The target is a ribose ABC transporter protein from Paracoccus.

Target sequence: MLKGINPRITPEMLYVMAQMGHGDDLAIVDANFPAYALARHLPHDRVLHFAGRLPGAVQTVLTLLPLDRFVPAAATTMQVVGDPEAVPAPVAEIIPIIEQAGSSLQSVERFDFYEMTRSCFAVLQTQEGRLYGNVILKKGVIPVG

Starting minibinder sequence: MSERFRAIEAELERAAKRMEPQRARLARGLFRSLKQGSKAALKAMIVKFRRDGNTKMVRLLNQ

Predicted structure:
Amino acid sequence: MLKGINPRITPEMLYVMAQMGHGDDLAIVDANFPAYALARHLPHDRVLHFAGRLPGAVQTVLTLLPLDRFVPAAATTMQVVGDPEAVPAPVAEIIPIIEQAGSSLQSVERFDFYEMTRSCFAVLQTQEGRLYGNVILKKGVIPVG
Amino acid sequence: MSERFRAIEAELERAAKRMEPQRARLARGLFRSLKQGSKAALKAMIVKFRRDGNTKMVRLLNQ
């Protein structure tokens, strides 16, 4: 454990999030998501694991990762196939977390979400068992005085 | 069916005309879940509309 670091941040999460630059994406995905298949072109240490569900993972990541303010929405979720207006329970639960961090949520179709995942810097797989428990977060900047 | 939900829907559609289409879709989806009894959707709508500065919607949601 480290002073000022949330204890749910693993050493691997800390290393990867520190390596990310402005505009790099982190996918945070449910337990059923094909993380290794979609990240096979990345170094093998870029598929990470979080012990918990999606809202806890997002809350934990956002204790360190700033969200991008140069886009209208720094969080992107996966639409329910055939029902793009539906808001799955895990998505509803992260909306206040994202809003309180100063950003907004958008959604894209499943295939587009998979394509975005292939372009992510890393993939954090959670223990989320509910369907559509996925979000991509875009890293912002930390202003220095 | 309820007068509360009718008032929320009316304010939602008024607010949605000034939103980007993706944000409007999200707000409508949250309202759909709210009508189905979702407490997570209620909380999400309150936080979202408070941040947007829509105090009328926040008041309606808190009734």

All structures and binding outcomes described here are computational predictions, and none has been measured experimentally.

## Variant 1: R25M, L26E, R32I

Three mutations alter binder helix 2, where R25 lies against target P84 and E85, L26 against target I95 and L105, and R32 forms a salt bridge with target D83. The variant ranks far lower than the starting design, which remains the incumbent. No reliable binding geometry emerges. Placing a charge against hydrophobic residues and removing an ion pair are both plausible causes.

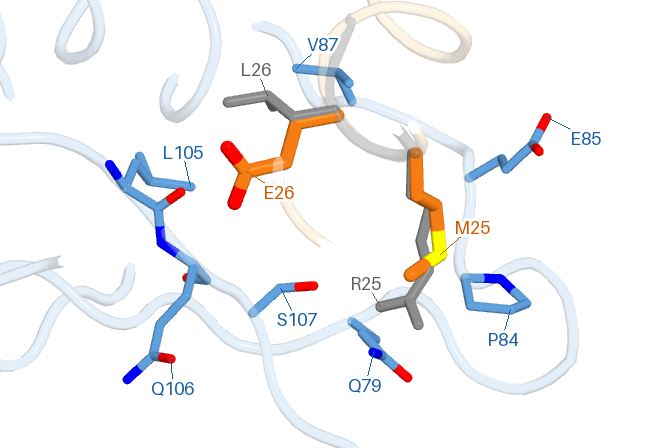
L26E and R25M overlaid on the earlier pose near target P84, E85 and L105, with old side chains gray, new ones orange and target residues blue. Throughout, dashed lines are the polar contacts of just the one model drawn; the text follows the consensus of the predictions, so the two can differ.

## Variant 2: Q22N, R51Y

Binder Q22 grazes target Q106 and S107, while R51, on helix 3, pairs with target E99 and hydrogen-bonds to the backbone of G102 and S103. Replacing both is computed to be favorable, and this variant becomes the incumbent. The shorter N22 hydrogen-bonds to target S104 and the L105 backbone, Y51 rests on target Q100, and binder R23 gains contacts with target E99 and S103. These gains may outweigh the lost arginine contacts, though neither mutation can be credited alone.

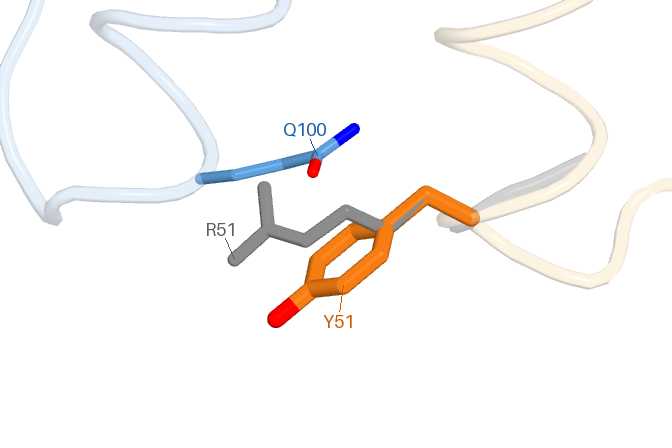
R51Y beside target Q100, with the old binder overlaid on the new pose.

## Variant 3: R32F, A44L

Hydrophobic residues replace binder R32, the partner of target D83, and A44, which sits against target A92 and P96. A much weaker binder is expected, and the complex cannot be modelled with confidence. Phenylalanine cannot form the salt bridge, and leucine may be too large where helix 3 meets the target helix.

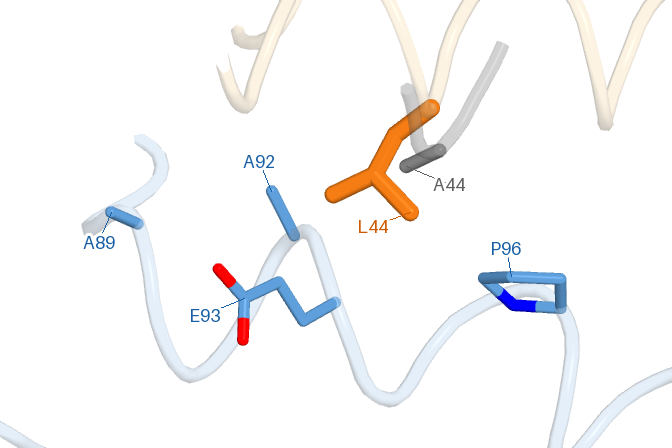
A44L among target A89, A92, E93 and P96.

## Variant 4: L26E, A40G

In the incumbent, L26 covers target I95 and L105, and A40 meets target A89 and E93. Their replacement is computed to be strongly unfavorable. Binder E26 still reaches the hydrophobic pair but brings its negative charge near target E99, while G40 makes only faint contact. Repulsion and partial burial of the carboxylate probably contribute, and glycine may also loosen helix 3.

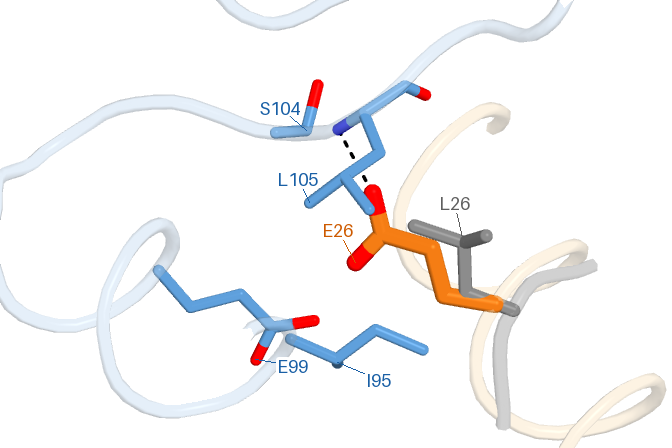
L26E with target I95, E99, S104 and L105.

## Variant 5: R23T, A41V

Binder R23, on helix 2, hydrogen-bonds to the target backbone at E99 and S103, whereas A41, on helix 3, only brushes target A92. With both mutated, the design ranks far lower. T23 bonds to target S104, but binder N22 loses its bonds to S104 and L105, and V41 adds little. The short threonine may displace its neighbor's interactions without replacing the reach of arginine.

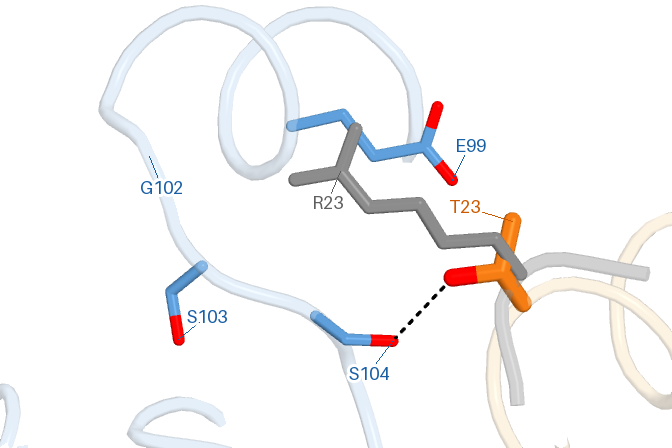
R23T near target E99, S103 and S104.

## Variant 6: L30E, A41P, Y51E

These mutations affect binder L30, which contacts target A92 and I95, the peripheral A41 near target A92, and Y51, which leans on target Q100. The variant is expected to bind much more weakly, and it has no dependable placement. Both glutamates approach an already acidic surface, and proline may distort helix 3, but their effects cannot be separated.

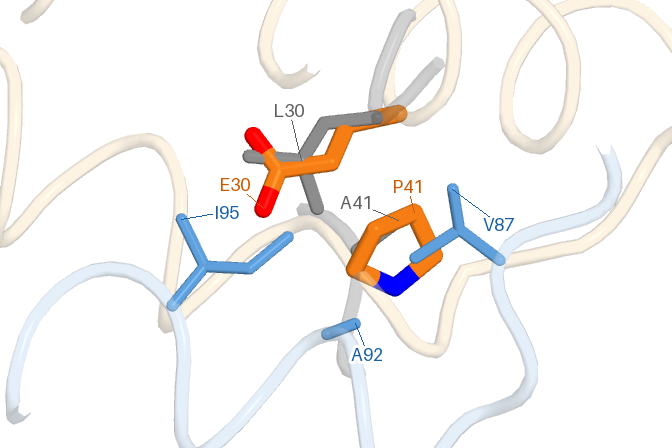
L30E and A41P overlaid on the earlier pose near target V87, A92 and I95.

## Variant 7: K48F, Y51K, K56E

Binder K48 forms a salt bridge with target E99, Y51 touches target Q100, and K56, on helix 4, has no consistent partner on the target. The triple mutant ranks higher and becomes the incumbent. K51 takes over the bridge to E99 and bonds to the target S103 backbone, while F48 only skims E99. Binder R23 now pairs with E99 and bonds to target S104, although N22 loses its hydrogen bonds. Better charge pairing around E99 is a likely explanation; the contacts reveal no role for E56.

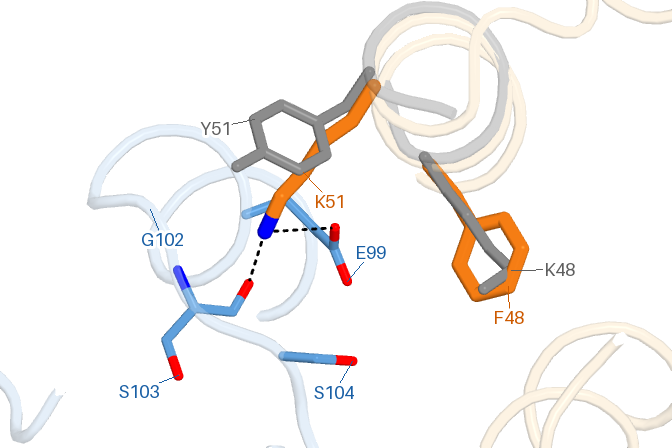
Y51K and K48F near target E99 and S103, with the old binder overlaid on the new pose.

## Variant 8: R23H, L30Q, K51L

Binder R23 and K51 both pair with target E99, and L30 lies on target I95. Changing all three is computed to be highly unfavorable. No credible docking is found, plausibly because E99 loses both cationic partners while a hydrophobic contact turns polar.

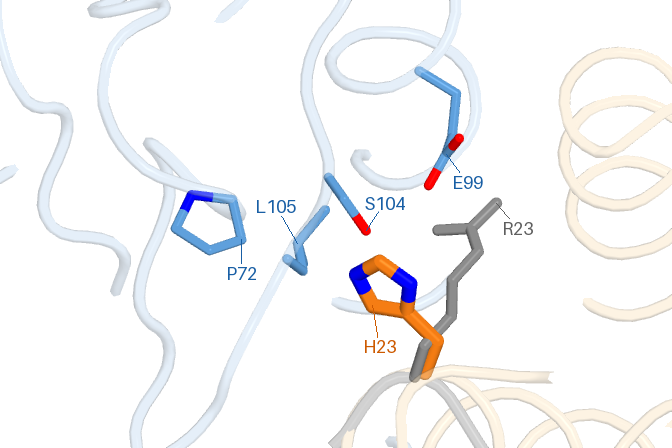
R23H overlaid on the earlier pose near target E99, S104 and L105.

## Variant 9: R25Y, L30F, K51E

Here the mutated binder residues are R25, which contacts target E85 and S107, L30, on target I95, and K51, bridged to target E99. The result ranks far below the incumbent, and its binding mode is unresolved. Charge reversal beside E99 is the most obvious suspect, although the aromatic rings could also crowd helix 2's contact surface.

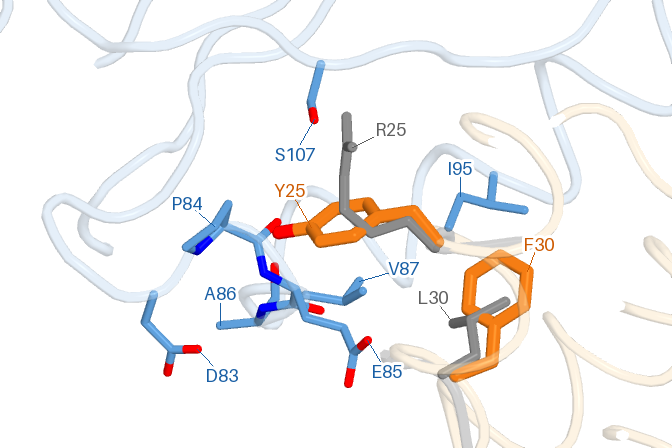
L30F and R25Y overlaid on the earlier pose near target E85, V87, I95 and S107.

## Variant 10: R32W, K51H

Binder R32 and K51 form salt bridges with target D83 and E99, respectively. Substituting both yields a design expected to be a far weaker binder. W32 makes no lasting contact, and H51 keeps a hydrogen bond to E99 without the ion pair. Because histidine is mostly neutral, the result suggests that positive charge matters at one or both sites.

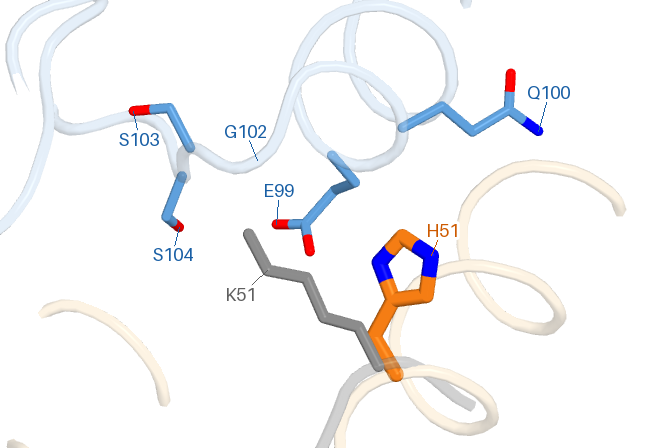
K51H with target E99, Q100, G102 and S103.

## Variant 11: F48K, K51R

Two binder positions revert to their starting residues: F48, in slight contact with target E99, and K51, its salt-bridge partner. This variant ranks lower. R51 bonds extensively to target E99 and the G102 to S104 loop, and K48 lies against E99, but binder R23 loses its hold on E99 and S104. The clustered cations may be competing for one carboxylate.

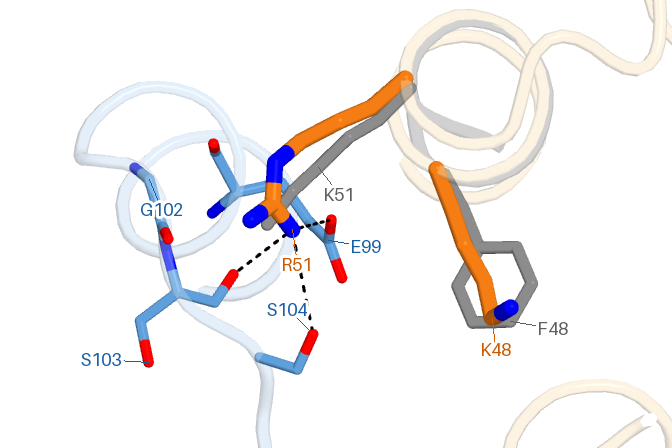
K51R and F48K beside target E99, G102, S103 and S104.

## Variant 12: N22Q, R23K

Binder N22 lightly touches target Q106, while R23 engages target E99 and S104. The two conservative mutations are computed to be unfavorable. Q22 remains marginal, and K23 keeps neither the salt bridge nor the hydrogen bond. Position 23 therefore seems to need arginine's length and branched hydrogen-bonding group as well as its charge.

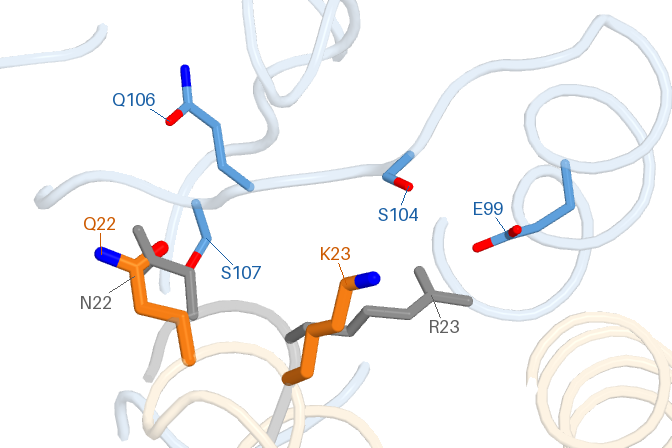
R23K and N22Q near target E99, S104, Q106 and S107.

## Variant 13: R23Q, V47I

Glutamine replaces binder R23, the partner of target E99 and S104, and isoleucine replaces V47, which rests on target P96 and Q100. Predicted binding is much weaker. Q23 bonds to the target L105 backbone instead, and I47 contacts target P96 and E99. Since packing at position 47 persists, the lost salt bridge is the likelier cause.

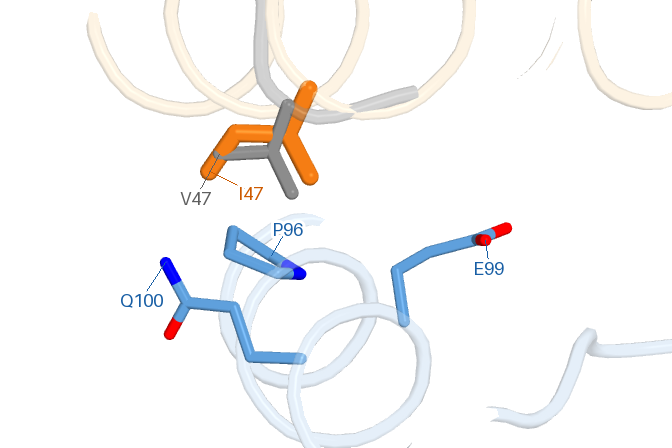
V47I against target P96, E99 and Q100.

## Variant 14: G29T, K43E

Binder G29 scarcely reaches target E85 and V87, and K43 is similarly marginal at target P96. Mutating them sends the design far down the ranking, with no trustworthy complex. Such slight contacts do not explain the loss. Threonine may lack room, or glutamate may be repelled by the acidic target helix.

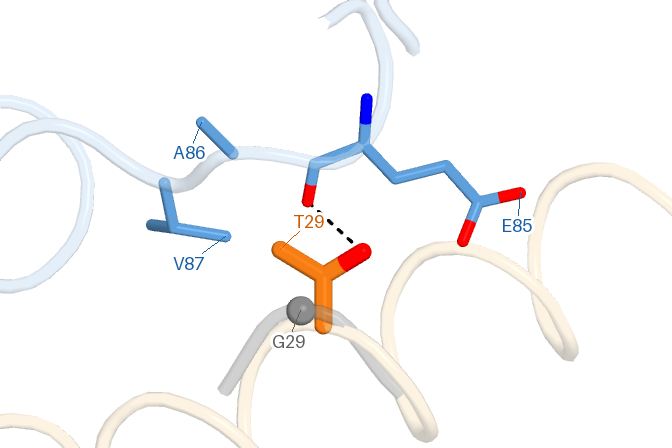
G29T near target E85, A86 and V87.

## Variant 15: F48M, K51R

Binder F48 sits at the edge of target E99, and K51 bonds to E99 and the target S103 backbone. This pair of mutations is computed to be favorable, giving a new incumbent. M48 settles against target I95 and E99, while R51 retains the salt bridge and bonds to the backbone of G102 and S103. Variant 11 differs only in having lysine at position 48, so methionine is preferred to lysine in this setting. Its flexible, neutral chain probably adds packing while leaving binder R23 paired with E99.

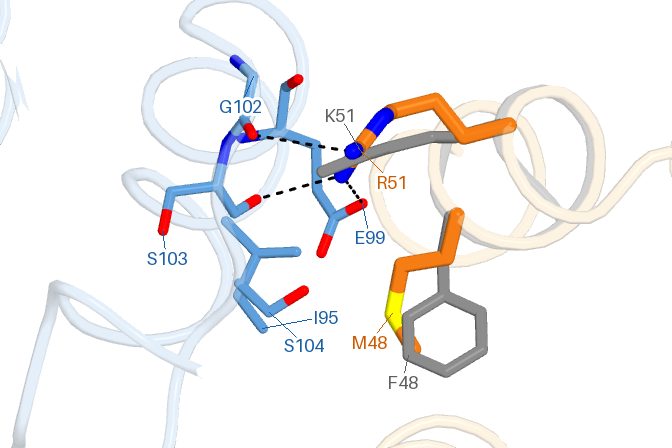
K51R and F48M with target I95, E99, G102 and S103.

## Variant 16: R28Y, A40F

Binder R28, on helix 2, forms a salt bridge with target E85, and A40 fits against target A92. The aromatic double mutant ranks far lower. The binder adopts a different pose, with Y28 disengaged and F40 against target I95 and the L105 to S107 stretch. The ring probably cannot fit alanine's site, and the lost ion pair may add to the cost.

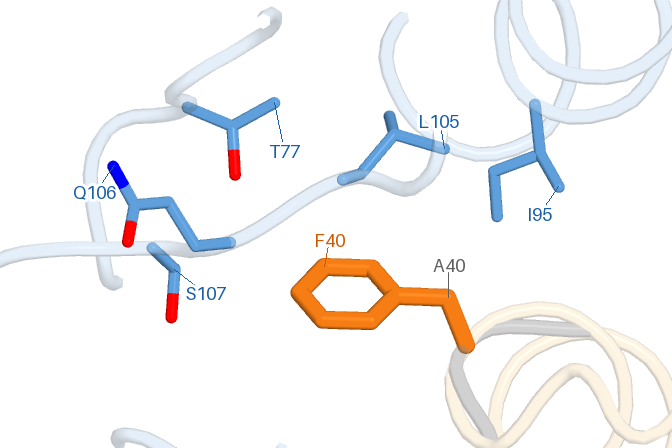
A40F near target I95, L105, Q106 and S107, with the old binder overlaid on the new pose.

## Variant 17: R23Y, A40L

Tyrosine replaces binder R23, which bonds to target E99 and S104, and leucine replaces A40, next to target A92. The combination is computed to be very unfavorable, and no well-defined complex results. Loss of the arginine's interactions and crowding at position 40 would both agree with earlier variants.

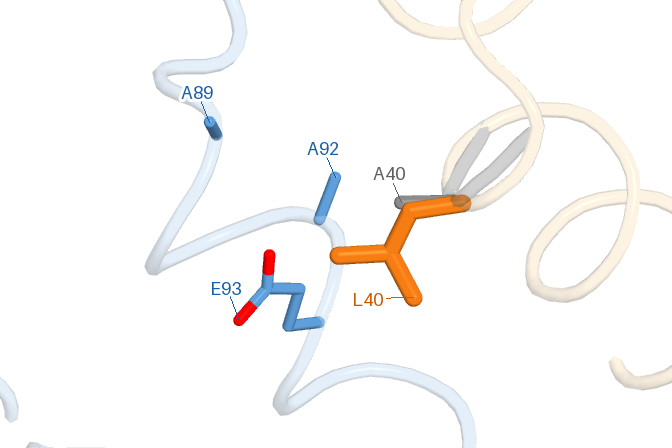
A40L overlaid on the earlier pose near target A89, A92 and E93.

## The final design and the target's preferences

Variant 15 is the best design overall and ranks far higher than the start. Its net mutations are Q22N, K48M and K56E, position 51 having returned to arginine.

Final sequence: MSERFRAIEAELERAAKRMEPNRARLARGLFRSLKQGSKAALKAMIVMFRRDGNTEMVRLLNQ

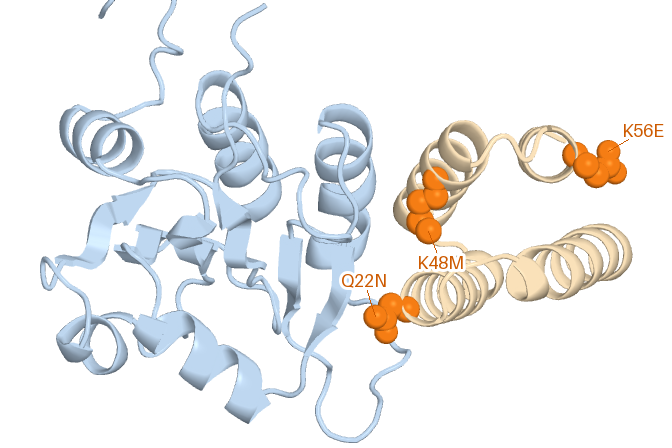
The final complex, with the target pale blue, the binder pale orange and side chains that differ from the start as orange spheres.

The predictions favor a hydrophobic center bordered by positive charge. Binder L26, L30, V47 and M48 supply medium-sized nonpolar side chains over target V87, I95, P96 and L105, while A40 and A44 appear to suit the close approach to the target helix. At one edge, binder R28 and R32 pair with target E85 and D83. At the other, binder R23 and R51 share target E99 and hydrogen-bond to the adjoining loop. Arginine is favored at position 23, whereas position 51 is more tolerant: tyrosine, lysine and arginine each appear in an improved design, with arginine faring best beside M48.

The predictions disfavor glutamate on the binding face, bulky residues at positions 40 and 44, glycine or proline in helix 3, loss of R23 or R32, and crowding of cations around target E99. Because every variant combines mutations, most of these preferences remain inferences from recurring patterns.